# Reading a Nanobody Interface, One Change at a Time

The target is an N-acetyltransferase, possibly a single domain of it: MNIDSLMIDEISELYKSVGWTNYTKDTARLARAFEQSESLIKRNGEGKIIGIVRWITDFATIAFIQDILIHPRYQRQGIGKVLLNEALEKITSYGPVQIELLTDDTEKTKKFYESVGFVQVKEMGGISYVIDTRRKKVLFGNDK

The starting binder is a 112-residue nanobody: EVQLVESGGGLVQAGGSLRLSCVASGITLEDDFLAWYRQPPGNERDWVATIYGSTKVYADSVKGRFTVSRDNAKNTLYLQMNSLEPEDTATYYCWDLDNDIWGQGTLVTVSS

Structure prediction before any mutation:
Amino acid sequence: MNIDSLMIDEISELYKSVGWTNYTKDTARLARAFEQSESLIKRNGEGKIIGIVRWITDFATIAFIQDILIHPRYQRQGIGKVLLNEALEKITSYGPVQIELLTDDTEKTKKFYESVGFVQVKEMGGISYVIDTRRKKVLFGNDK
Amino acid sequence: EVQLVESGGGLVQAGGSLRLSCVASGITLEDDFLAWYRQPPGNERDWVATIYGSTKVYADSVKGRFTVSRDNAKNTLYLQMNSLEPEDTATYYCWDLDNDIWGQGTLVTVSS
């Protein structure tokens, strides 16, 4: 994805609006993340960024959906599900791939991801391990 | 001139059906994020349904009863409302997110 300083500021504003401030203090790191990943960015009629889906992929075997965020004023209006489905269409165009994400363990989040076809890893007989070097404990974001 | 115009509202008995239309002029609805909202009397505007590409998303209160669709040749967004309940009484609005344009609304009254 092509990133300039204006666009990274717009992206950072969306992250701040949902309280995801870990990346917004270092805009060079945020820009690097977007340059090295795939994303869908949705703007409203005024040109303001209101939604982002970002994933990391080798275009062949795996995609990891890292960020799904919708501006608070636009949440719960079906936009998150629509953008996620669009991302899934792009990812499946690479061919047969494993599509993964990590999220909080709430009924709302479970319903959201199951509605687009995800299953929990344990339903496939597996588990996930994580080391989160960004902070002392692992925190998962809420969906938007 | 750019506008969205809703029609198809009216009085209907509970259990009945209505189809709302939202015709666009001055813009093309194809490839846009489109939604229906409703505003019950004396209440705030509530989201009802969204369509984008092949994806359709519904509020829990209408799921299974309402269907959103689009006819690109007629530049028209539709809301098919079945099994109507008195709680569905509201003014219904269409919205194009990409152009940030609302229609003027069409009133639906569901009598018990």

The site on the target combines a strand and loop from Lys42 to Glu46, nearby Ile50, a loop from Tyr74 to Gly78, and a helix from Ile79 to Glu86. Residues are numbered sequentially along each chain, without an antibody numbering scheme. All structures and binding outcomes here are computed, not measured. Each variant makes one change to the parent sequence, meaning the best design so far, and is compared with it.

## Y52L

Should the Y52L variant be considered a downgrade from the parent sequence?

Yes, it is a predicted downgrade. Tyr52, in the binder's CDR2, rests against Val82 and Glu86 on the target helix. With leucine, no reliable binding arrangement emerges, perhaps because the shorter side chain cannot span both residues.

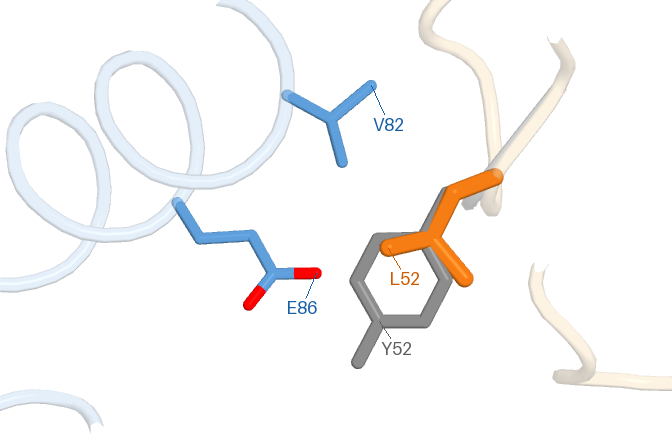
Y52L near Val82 and Glu86, with the old side chain in gray, the new one in orange and target residues in blue. In every panel, a dashed line is a polar contact in that particular model; a bond that most other predictions lack is treated as absent in the text.

## D98N

What is the likely consequence of D98N for target engagement?

Weaker engagement is predicted. Asp98 in CDR3 forms a salt bridge with the target's Lys42, and the variant's placement is uncertain. Asparagine keeps the shape but drops the charge, which suggests that the charge matters.

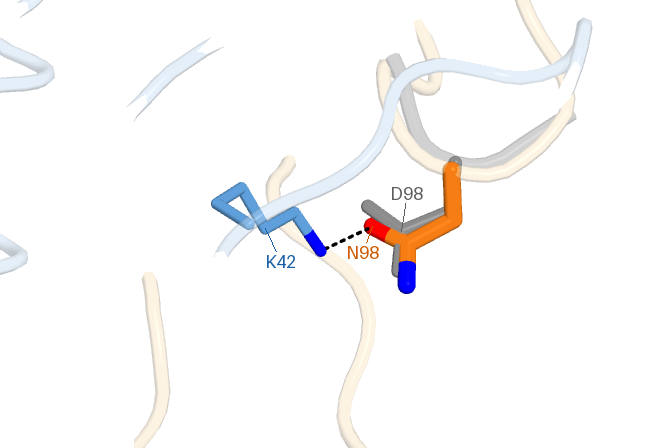
D98N beside the target's Lys42.

## T50F

Can T50F be regarded as beneficial for engaging the target?

No, it is predicted to be highly detrimental. Thr50 in CDR2 hydrogen-bonds to the backbone of the target's Gln77, and the variant finds no convincing fit. A phenyl ring cannot make that bond and is probably too bulky so close to the target's main chain.

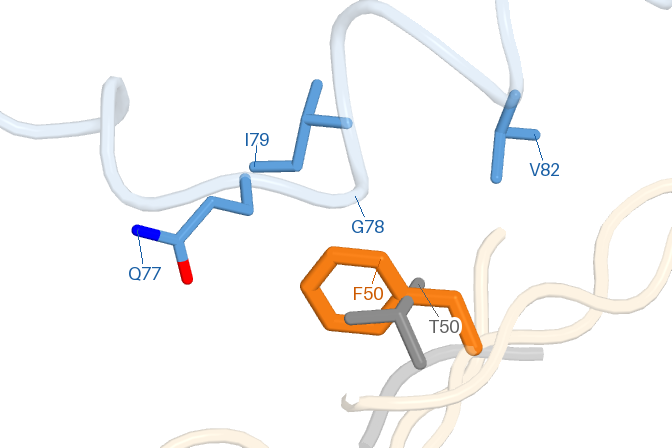
T50F with target residues Gln77, Gly78, Ile79 and Val82.

## T55V

Would the T55V variant be preferred over the parent sequence?

No, the parent is expected to bind better. Thr55 in CDR2 lies against the target's Val82 and hydrogen-bonds to its Asn85. The variant cannot be placed with confidence. Since valine is nearly the same shape, the missing hydroxyl is the likely cause.

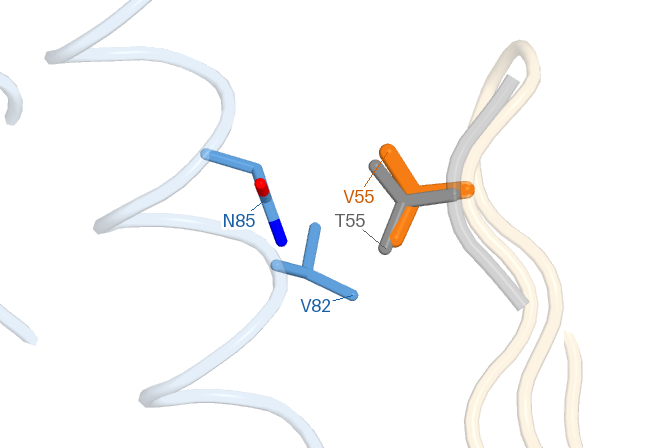
T55V near the target's Val82 and Asn85.

## D100Y

True or false: D100Y makes the nanobody a weaker binder.

True, its predicted binding weakens. Asp100 in CDR3 sits close to the target's Glu46, a pairing of like charges. Tyrosine removes that repulsion, yet leaves the complex poorly defined. Its large ring may cost more beside this loop than neutrality gains.

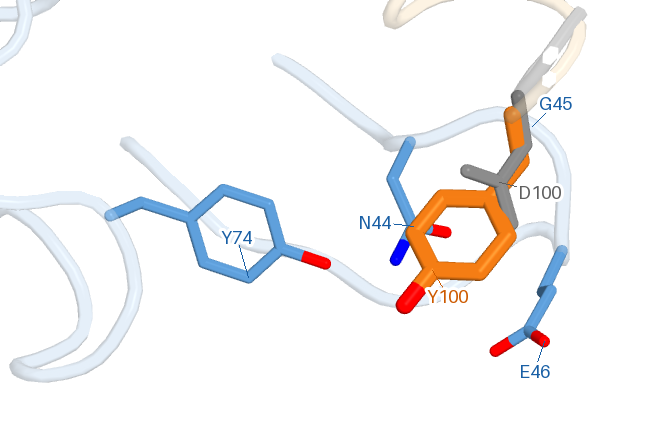
D100Y with target residues Asn44, Gly45, Glu46 and Tyr74.

## S54N

Is the S54N variant a step down from the parent sequence?

No, it is essentially a lateral move in the predictions. Ser54 in CDR2 only grazes the target's Glu89, and asparagine makes no lasting contact. At the rim of the interface, one small polar residue seems as good as the other.

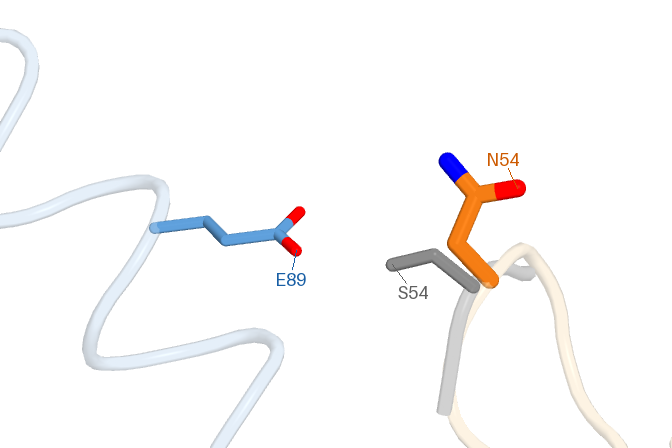
S54N near the target's Glu89.

## L97F

How is L97F expected to affect target engagement?

Engagement is probably much weaker. Leu97 in CDR3 nestles among the target's Asn44, Ile50 and Tyr74, while its backbone hydrogen-bonds to that of Gly45. The variant has no dependable docking position. Phenylalanine is also hydrophobic, but its rigid ring likely overfills this space.

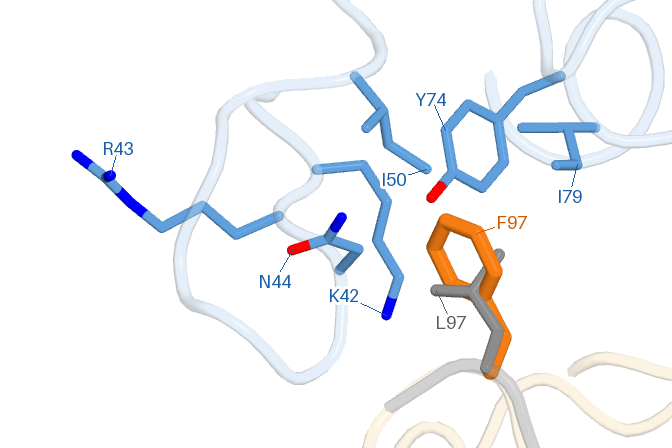
L97F, overlaid on the parent's pose, among target residues including Asn44, Ile50, Tyr74 and Ile79.

## V57R

Does V57R benefit engagement of the target?

No, the computed effect is strongly detrimental. Valine at this CDR2 position sits against the target's Gly78 and Lys81, whereas the arginine variant settles into no clear arrangement. A long, positive side chain plausibly crowds the surface and repels Lys81.

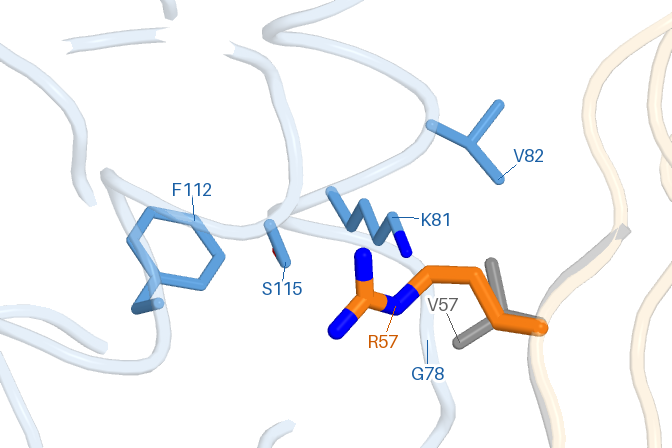
V57R, overlaid on the parent's pose, near target residues including Gly78, Lys81 and Val82.

## D100S

Would the D100S variant be favored over the parent sequence?

Yes, it is predicted to bind better. Where the binder's Asp100 faced the like charge of the target's Glu46, serine tucks against the target's Gly45 and hydrogen-bonds to its backbone. The binder's Leu97 loses contact with the target's Ile50, but the trade is favorable. Since tyrosine also removed the charge and fared worse, serine's small size probably matters too. D100S is carried forward into the parent sequence.

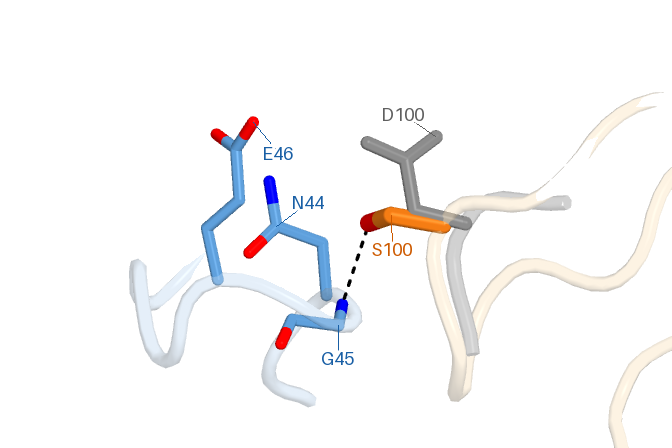
D100S beside the target's Asn44, Gly45 and Glu46.

## N99S

True or false: N99S weakens binding to the target.

True, and the predicted loss is large. Asn99 in CDR3 merely brushes the target's Gly45, yet the serine variant has no trustworthy fit. The contacts do not explain this, though asparagine might help shape the CDR3 loop.

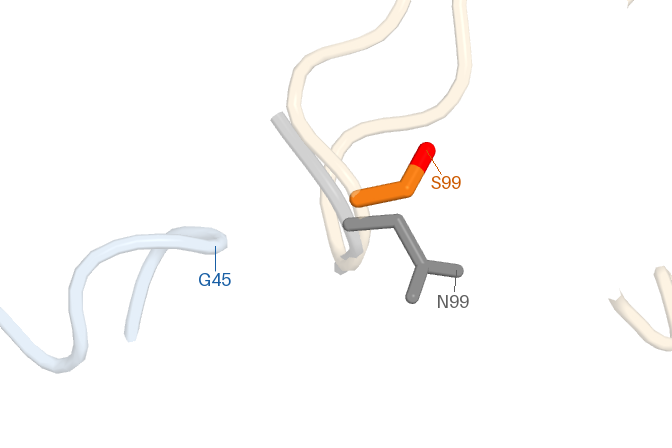
N99S near the target's Gly45.

## Y52L revisited

Should Y52L be considered a downgrade from the current parent sequence?

Yes, it is again a predicted downgrade. In this parent, the binder's Tyr52 lies against the target's Val82 and Glu86 and also hydrogen-bonds to Glu86. Leucine keeps only the Val82 contact, and the binder's Thr55 loses its bond to the target's Asn85. Tyrosine's reach and polar tip appear to help seat CDR2 on the helix.

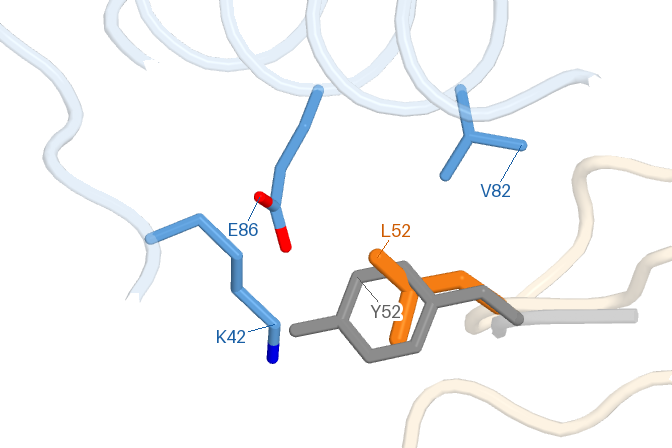
Y52L with the target's Lys42, Val82 and Glu86.

## D98N revisited

What does D98N do to target engagement now?

Much weaker engagement is predicted. The binder's Asp98 still pairs with the target's Lys42 in the parent, and the neutral amide again leaves the placement unresolved. A loss in both backgrounds strengthens the case that this salt bridge anchors CDR3.

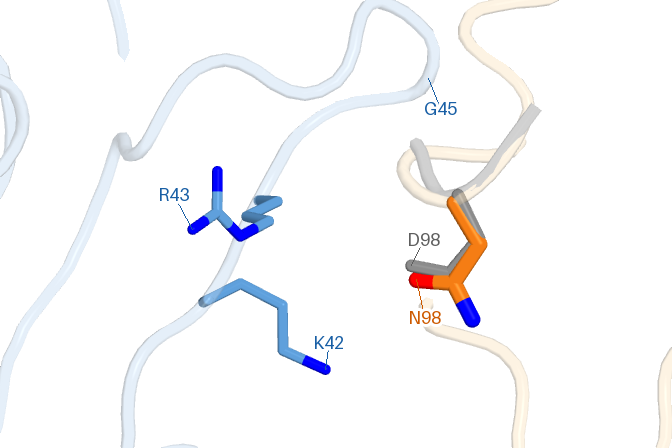
D98N near the target's Lys42, Arg43 and Gly45.

## F33I

Can F33I be regarded as beneficial for engaging the target?

Yes, it is predicted to be highly beneficial. Phe33 in CDR1 contacts the target's Ile79 and Val82, while isoleucine contacts Lys42 and Val82. CDR3 gains as well: Leu97 regains the target's Ile50 and reaches Ile79, and Asp98 adds a backbone-to-backbone hydrogen bond with the target's Gly45. The smaller hydrophobic side chain seems to let the neighboring loop settle closer. F33I joins D100S in the parent sequence.

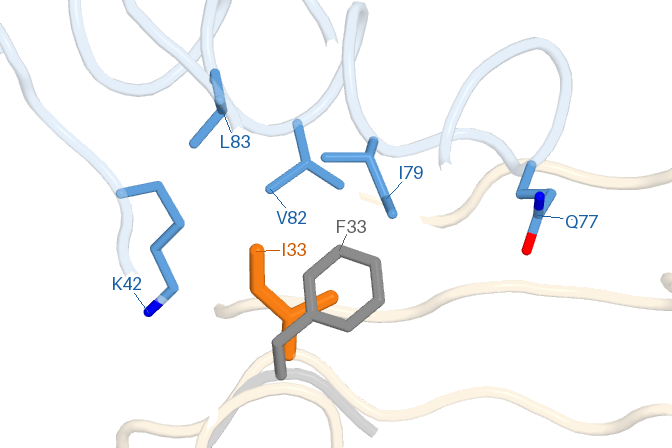
F33I among the target's Lys42, Gln77, Ile79, Val82 and Leu83.

## T55L

Would the T55L variant be preferred over the parent sequence?

No, the parent has the better modelled binding. Leucine at binder position 55 touches the target's Lys81, Val82 and Asn85, but gives up threonine's hydrogen bond to Asn85. The binder's Tyr52 recovers a bond to the target's Glu86, absent in this parent, without making up the difference. As with valine, the lost hydroxyl seems to be what counts.

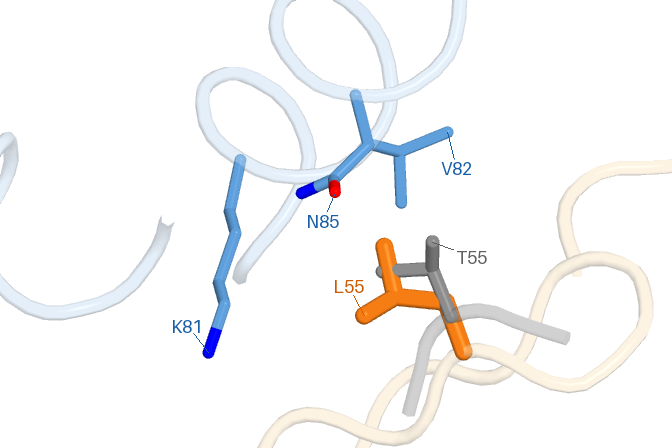
T55L against the target's Lys81, Val82 and Asn85.

## T50Y

True or false: T50Y makes the nanobody a weaker binder.

True, it is expected to become far weaker. The binder's Thr50 now touches the target's Gly78 as well as bonding to the Gln77 backbone, and no credible complex emerges with tyrosine. A hydroxyl at the far end of a ring is apparently no substitute. Both aromatic changes here point to a lack of room.

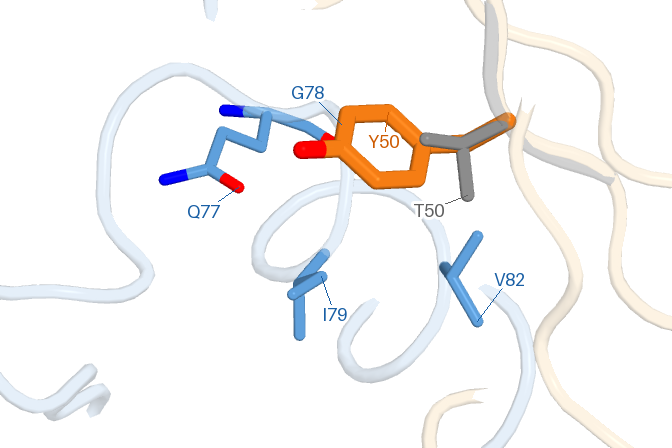
T50Y, overlaid on the parent's pose, with the target's Gln77, Gly78, Ile79 and Val82.

## D98E

Is the D98E variant a downgrade from the parent sequence?

Yes, the predictions mark it as one. Glutamate preserves the salt bridge to the target's Lys42 but loses the backbone hydrogen bond with Gly45, and the binder's Leu97 slips off the target's Ile79. The extra methylene probably displaces CDR3, so length appears to matter alongside charge.

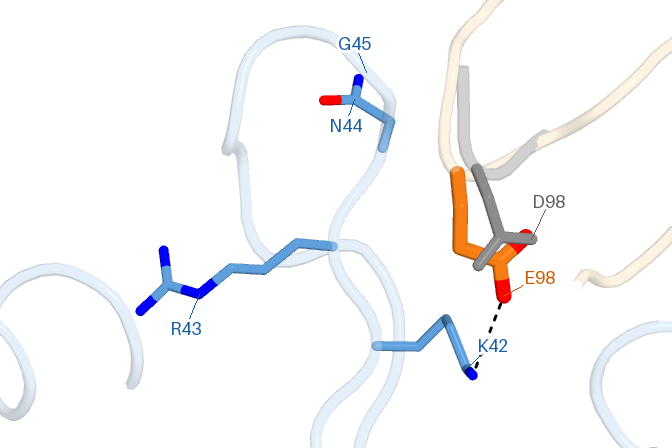
D98E beside the target's Lys42, Arg43, Asn44 and Gly45.

## W95F

What is the likely consequence of W95F for target engagement?

Probably little or no change. Trp95 in CDR3 leans on the target's Tyr74 and Ile79, while the smaller phenylalanine keeps no consistent contact. The contacts alone would suggest a loss, so tryptophan may contribute less than it appears to. The parent sequence is retained.

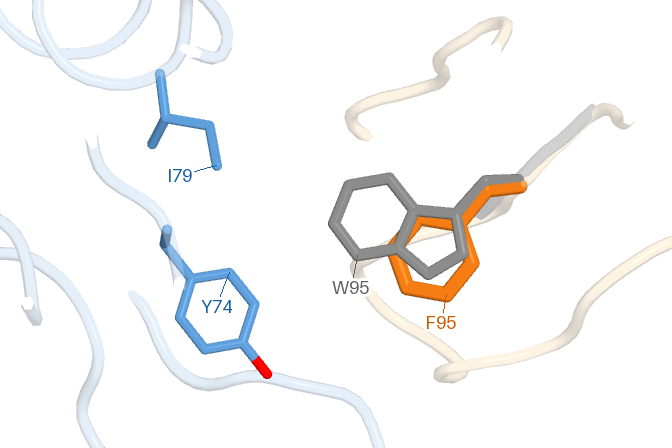
W95F near the target's Tyr74 and Ile79.

## L97V

Does L97V benefit engagement of the target?

No, it is predicted to be detrimental. The binder's Leu97 now fits among the target's Lys42, Asn44, Ile50, Tyr74 and Ile79, with a backbone bond to Gly45. Valine loses that bond and only skims the pocket. Elsewhere, the binder's Ile33, Thr55 and Asp98 gain packing against the target's Ile79, Asn85 and Lys42, respectively, but this does not compensate. Valine seems too short where phenylalanine seemed too large.

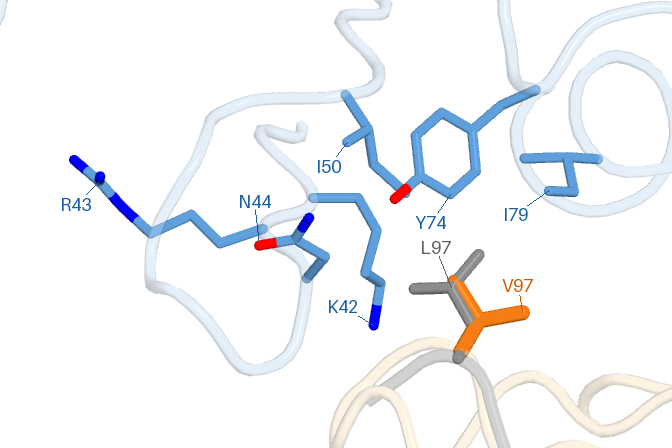
L97V among target residues including Asn44, Ile50, Tyr74 and Ile79.

## The resulting design

The best design carries D100S and F33I, has a confidently modelled interface, and is predicted to bind far better than the start.

Its sequence is: EVQLVESGGGLVQAGGSLRLSCVASGITLEDDILAWYRQPPGNERDWVATIYGSTKVYADSVKGRFTVSRDNAKNTLYLQMNSLEPEDTATYYCWDLDNSIWGQGTLVTVSS

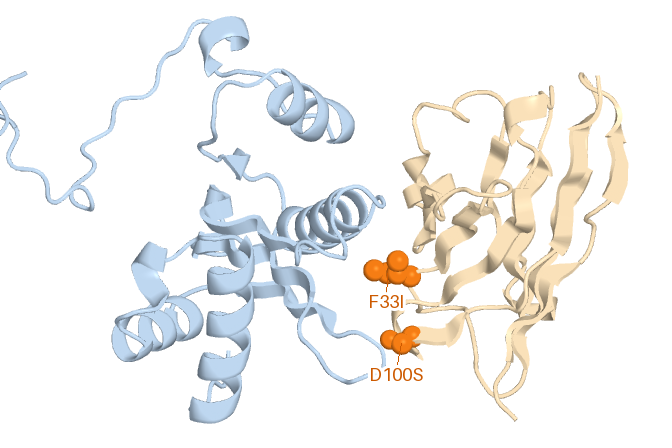
The final complex, with the target in pale blue, the binder in pale orange and the side chains changed by F33I and D100S as orange spheres.

## What the target wants from a binder

Around the target's Lys42 to Glu46 stretch, the predictions favor a closely fitted CDR3. That means leucine at 97 to fill the pocket by Ile50, Tyr74 and Ile79, aspartate at 98 to pair with Lys42, and a small, neutral serine at 100 to bond with Gly45. Asn99 is worth keeping despite its slight contact. In CDR1, isoleucine at 33 is favored over phenylalanine.

Along the target's Gln77 loop and the following helix, the predictions favor threonines at binder positions 50 and 55 for hydrogen bonds, tyrosine at 52 to cover Val82 and Glu86, and compact valine at 57. Framework residues Tyr37 and Trp47 also hydrogen-bond to the target's Gln77, though neither is tested by a change. Binder positions 54 and 95 tolerate the one substitution tried at each.

The predictions argue against aromatic rings at binder positions 33, 50, 97 and 100, arginine at 57, and an acid facing the target's Glu46. They also disfavor shortening Leu97, neutralizing or lengthening Asp98, and trading the polar groups at 52 and 55 for purely hydrophobic contact.